Q: How can a small helical binder satisfy both greasy helix side chains and the polar backbone of an exposed strand? That is the problem posed by this site on an AsnC/Lrp ligand binding domain-containing transcription regulator from Euryarchaeota.

The target is: MEKDEDYERMLSNYYGEDQVMALIMLKIDTKEAEAIAHTVSQFEKVEDLFMVTGDVDIILKARFDNYKNLKSFVLDSLAPVKGIKETKTMMVVTAFKEGNQLLVPSEAKS

The starting 77-residue minibinder is: DEDLSDSEIRLLFHRVLNGAFNEYVSERLPGFDKAAFERDSDRLLRIYERRPERFRPFGEGPMRRLVEYLREYRRRQ

A: All structures and binding changes here come from computational prediction, not laboratory measurement. Each trial mutates the parent, meaning the best design so far.

Q: What does N22H/Y69F do to the binder?

A: Computed binding goes down sharply, so the parent stays. There, N22 hydrogen-bonds to the backbone of target T89, and Y69 rests on target Y7. The variant has no reliable bound structure, and neither mutation can be blamed alone.

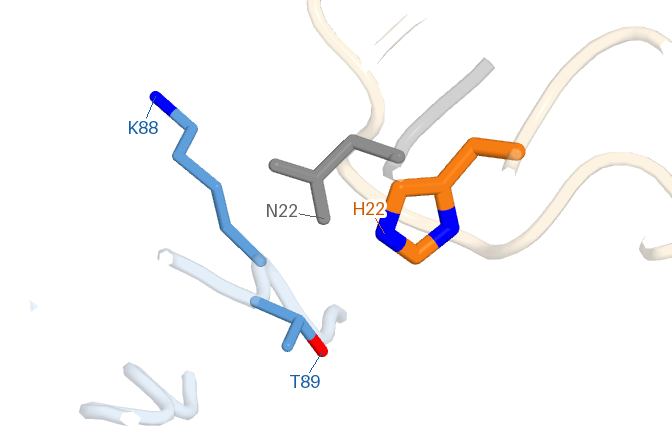
N22H beside target K88 and T89, with the old side chain gray, the new one orange and target residues blue. Here and below, any dashes link polar atoms that lie close in one sampled model; the text goes by what most predictions agree on, which may be fewer bonds.

Q: What about F58Y?

A: It is predicted to be tolerated, without gain, so F58 stays. Either ring lies against target Y14, and the added hydroxyl finds no evident partner.

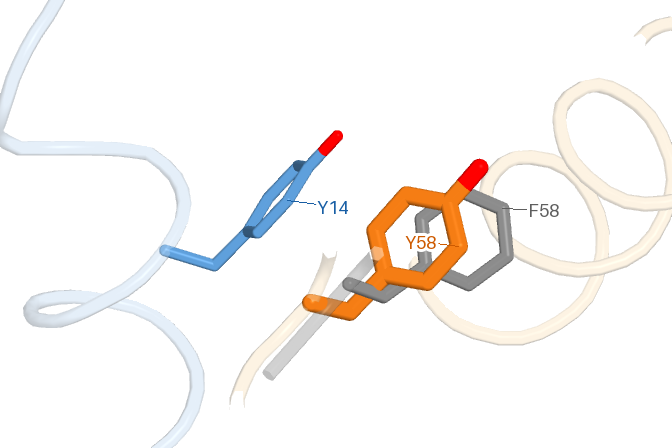
F58Y beside target Y14.

Q: And R10D/N18Y/R28L?

A: The predicted effect is strongly negative, and the set is dropped. In the parent, R10 hydrogen-bonds to target T94, N18 to the target backbone at T89 and M91, and R28 to it at L75. Disrupting these bonds may be the cause, but the variant cannot be placed with confidence.

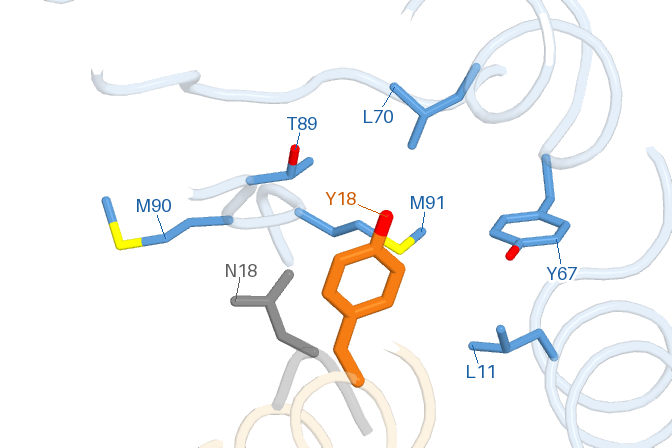
N18Y with target Y67, T89, M90 and M91.

Q: How does H14L/N22L/P30F fare?

A: It is predicted to be very damaging and is discarded. Leucine side chains cannot reproduce the hydrogen bonds from H14 to target Y14 or from N22 to target T89, and P30F alters a loop whose backbone pairs with target T87. Without a dependable pose, each remains only a suspect.

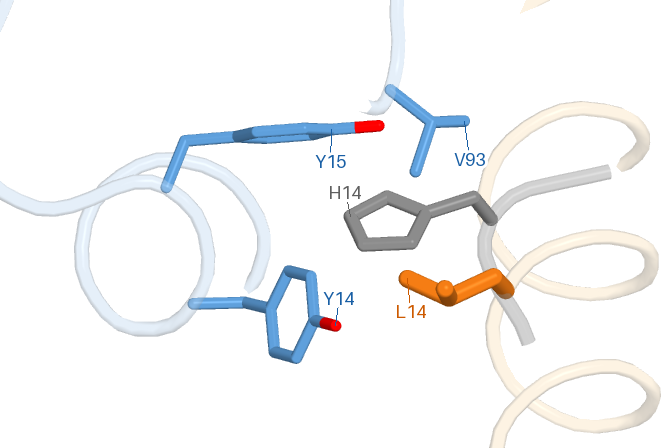
H14L with target Y14, Y15 and V93.

Q: What comes of L17F/A20V/Y69F?

A: Computed binding stays about level, and the parent is retained. F17 touches the same target residues as leucine, V20 adds target M10 and L11, and F69 adds target M10. A hydrogen bond to target Y7 passes from the binder's F21 backbone to E23, while F58 leaves target Y14. Gains and losses may cancel.

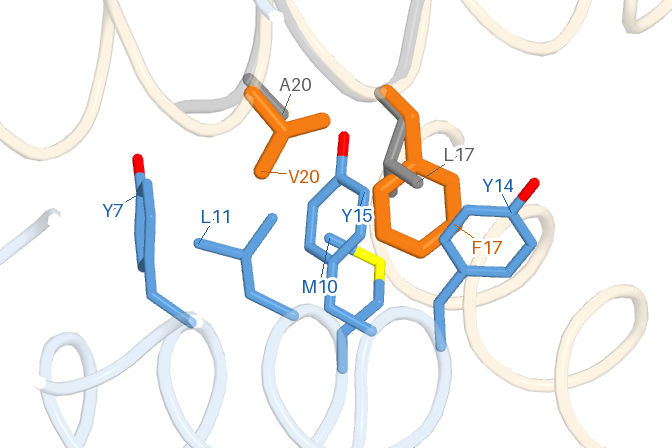
L17F/A20V with target Y7, M10, L11, Y14 and Y15.

Q: And F21H/E23D/Y69F?

A: Computed binding goes up, making this the parent. F21 sits in a largely hydrophobic pocket that also holds the hydroxyls of target Y67 and T89, and H21 keeps a ring there while hydrogen-bonding to both residues. D23 bonds to target Y7, where E23 has no steady contact, and F69 spreads from target Y7 onto D6 and M10. This trial cannot apportion the credit.

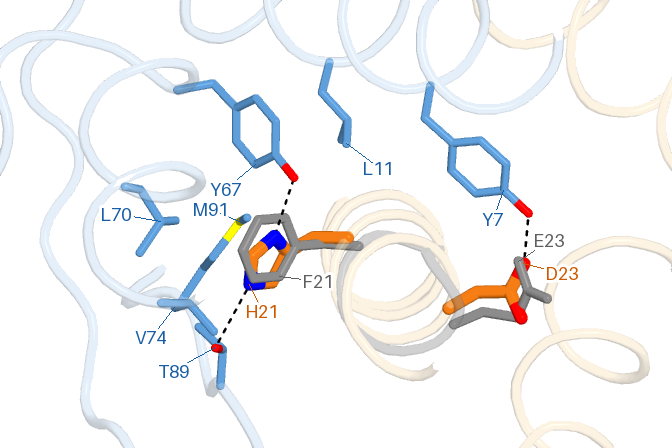
F21H/E23D with target Y7, Y67, T89 and M91.

Q: Does L11M in the binder change anything?

A: The predicted effect is neutral, so leucine stays. Both side chains touch target V93, and losing binder R10's bond to that residue's backbone brings no apparent net cost.

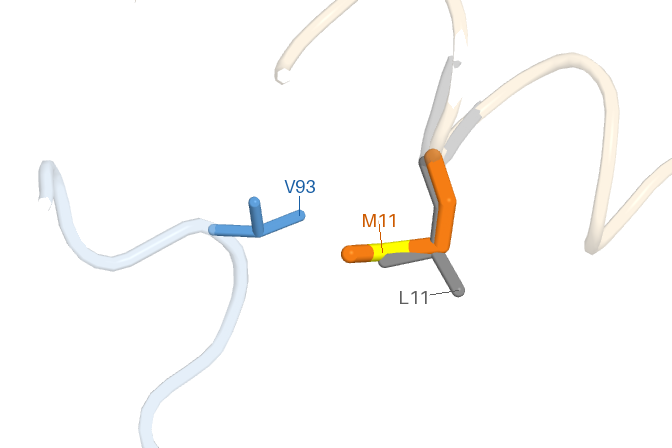
Binder L11M beside target V93.

Q: What about P62Y/R65E, on the binder's fourth helix?

A: The pair is predicted to be advantageous and joins the parent. Where proline touches target Y14, Y62 also covers target M10 and N13 and hydrogen-bonds to the M10 backbone. R65E removes a positive charge near target R9 and adds a hydrogen bond to target N13. Wider packing, relief of repulsion or both could be responsible.

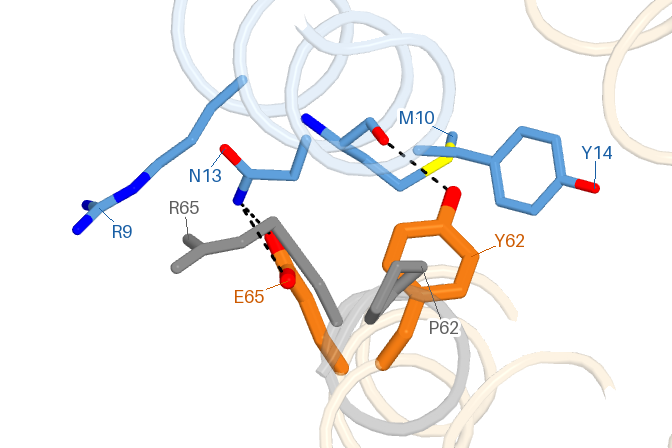
P62Y/R65E with target R9, M10, N13 and Y14.

Q: What happens with the reversal H21F?

A: Computed binding goes down, so H21 stays. Phenylalanine reaches target K71 and V74 but gives up the hydrogen bonds to target Y67 and T89. With position 21 isolated, the inference is that these polar partners matter more than extra greasy contact.

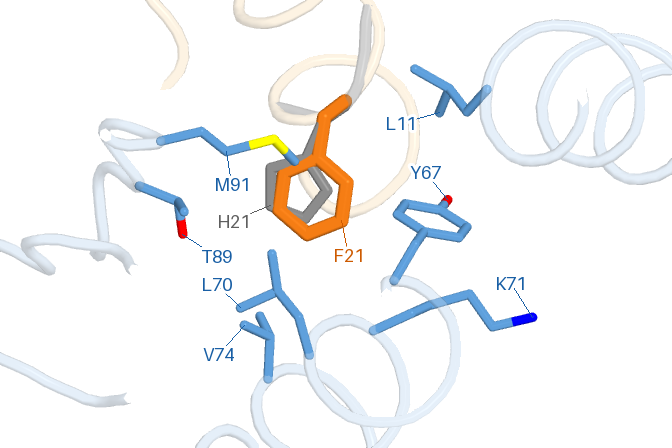
H21F with target Y67, K71, V74 and T89.

Q: And E65Y?

A: Its predicted effect is negative, and glutamate is kept. Tyrosine lies across target R9, M10 and N13 but loses the hydrogen bond to N13. An acid may also be the better neighbor for the target's positively charged R9.

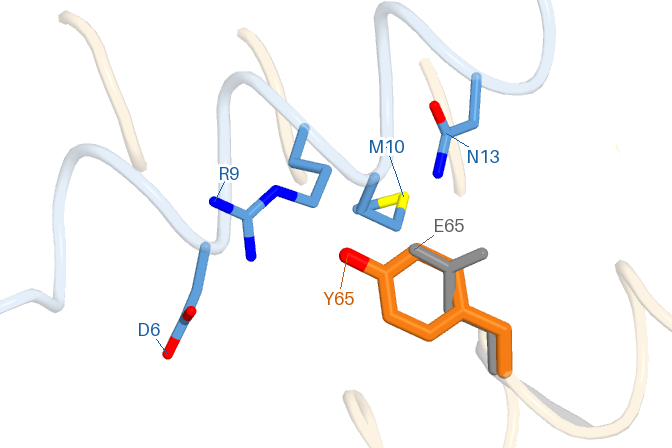
E65Y with target D6, R9, M10 and N13.

Q: How about P30Q, in the binder's loop?

A: Computed binding falls steeply, so proline remains. The P30 backbone hydrogen-bonds to that of target T87, whereas Q30 only grazes target K85, E86 and T87. Proline's ring restricts the backbone and probably holds the loop in shape for pairing with the strand.

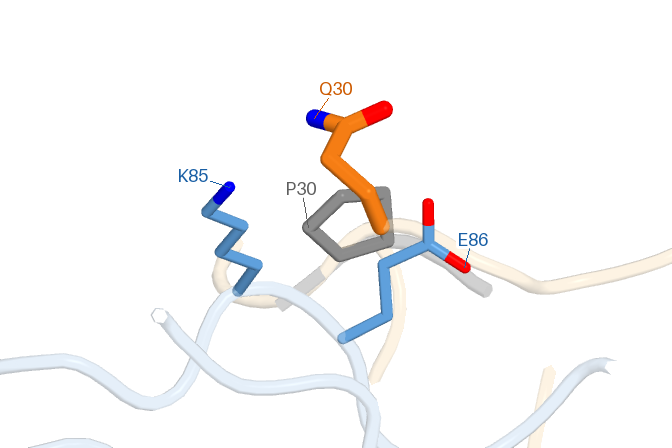
P30Q beside target K85 and E86.

Q: What does H21D do?

A: It is predicted to be severely damaging and is not kept. Histidine both packs in the pocket and bonds to target Y67 and T89, while the aspartate variant finds no convincing pose. Losing the ring and burying a charge near target L11, L70 and M91 is a likely cause.

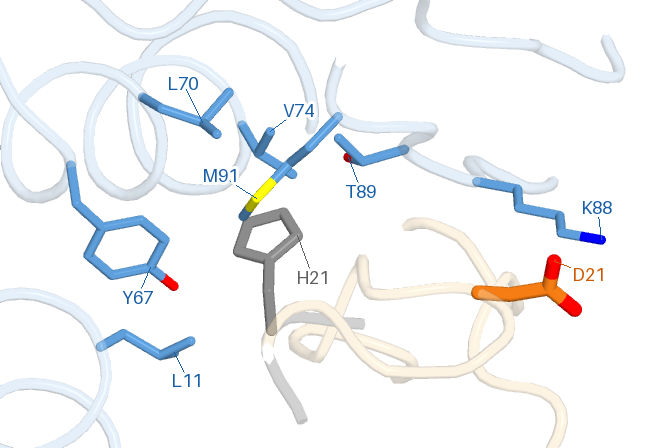
H21D, laid onto the parent's pose, with target L11, Y67, L70, T89 and M91.

Q: And N22H/L29I/Y62R?

A: The predicted effect is heavily negative, leaving the parent in place. H22 preserves the bond to the target T89 backbone. I29 shifts from target A79 and I84 toward V74 and L75, and R62 keeps target Y14 but loses M10 and N13. Binder N18 and H21 also lose bonds to the target strand, so the harm may have several sources.

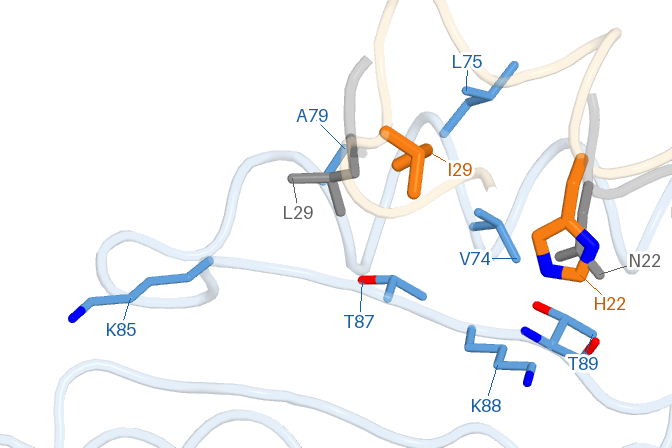
N22H/L29I with target V74, L75, A79, T87 and T89.

Q: What is the result of A20I?

A: Computed binding rises, and I20 enters the parent. Alanine only brushes the nearby target helix, while isoleucine settles against its Y7 and L11, plausibly filling spare hydrophobic space. Binder E65 trades its bond to target N13 for contact with M10, so that bond seems dispensable.

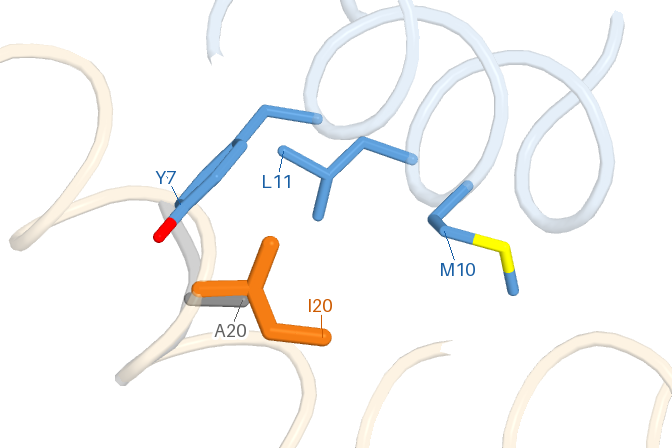
A20I with target Y7, M10 and L11.

Q: And F69K?

A: It is predicted to be damaging, so F69 stays. Lysine forms a salt bridge with target D6 and still touches target M10, but loses target Y7. An ion pair here apparently cannot replace aromatic packing.

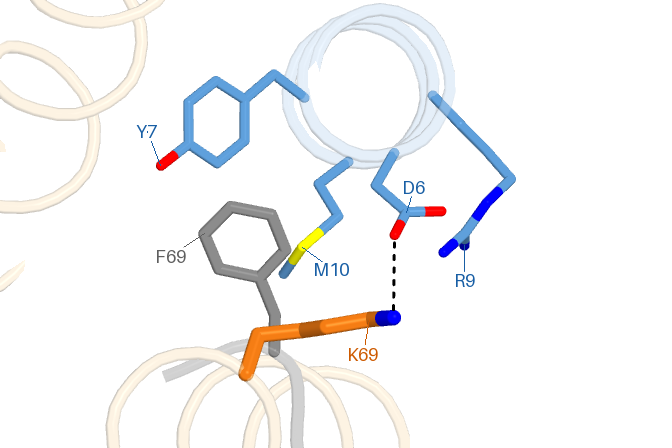
F69K with target D6, Y7, R9 and M10.

Q: What about N18D?

A: The predicted effect is positive, and D18 is carried forward. Asparagine bonds to the target backbone at T89 and M91, whereas aspartate keeps only the M91 bond. Elsewhere, binder L29 gains target L78. A carboxylate can be a strong acceptor for a backbone NH, but the contacts do not clearly explain the gain.

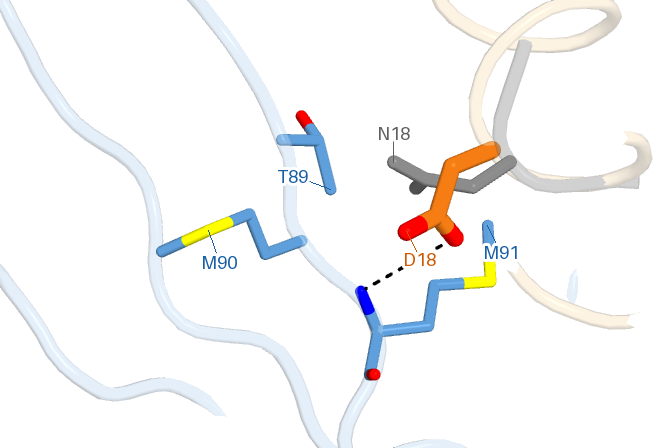
N18D with target T89, M90 and M91.

Q: How does Y24W fare?

A: Computed binding is essentially unchanged, so tyrosine stays. Tryptophan swaps a hydrogen bond to target E8 for one to target D4 and reaches target L11. Binder H21, L29 and E65 each lose some packing, perhaps offsetting the larger ring's reach.

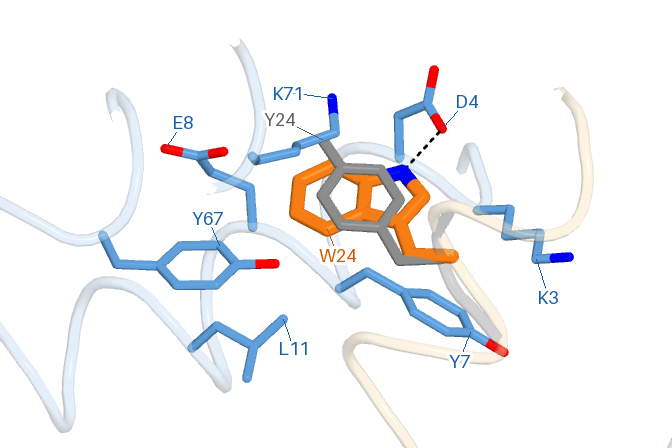
Y24W with target D4, Y7, E8, L11, Y67 and K71.

Q: Which design is best overall?

A: The one carrying N18D/A20I/F21H/E23D/P62Y/R65E/Y69F. Its computed binding is far above the starting design's, and its interface is predicted with confidence.

Its sequence is: DEDLSDSEIRLLFHRVLDGIHNDYVSERLPGFDKAAFERDSDRLLRIYERRPERFRPFGEGYMRELVEFLREYRRRQ

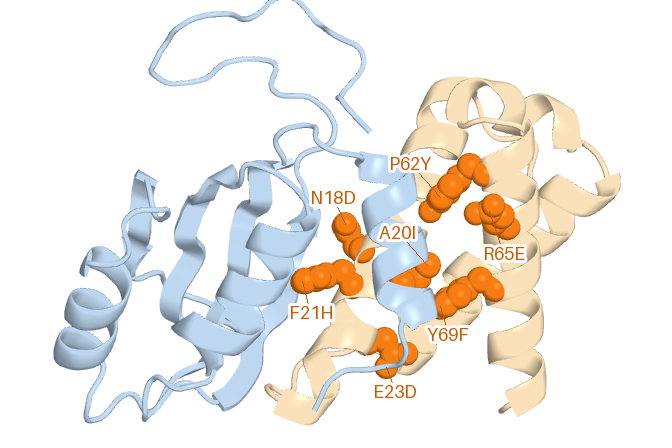
The final complex, with the target pale blue, the binder pale orange and side chains that differ from the start as orange spheres.

Q: What, then, does this target want from a binder?

A: The predictions favor a first helix that pairs hydrophobic packing with well-placed hydrogen bonds. Single mutations give the clearest support: histidine at 21 for the partly polar pocket by target Y67 and T89, isoleucine at 20 against target Y7 and L11, and aspartate at 18 facing the target M91 backbone. In the following loop, they favor proline at 30 beside target T87.

On the fourth helix, they favor glutamate at 65 near target R9 and an aromatic ring at 69 against target Y7. Binder Y62 and D23 make fitting hydrogen bonds, and N22 and L29 are worth preserving, though the evidence for these comes only from combined mutations.

The changes to avoid are phenylalanine or aspartate at 21, glutamine at 30, tyrosine at 65 and lysine at 69. Conservative swaps at binder positions 11, 24 and 58 are predicted to be tolerated, but touching more of the target does not by itself raise computed binding.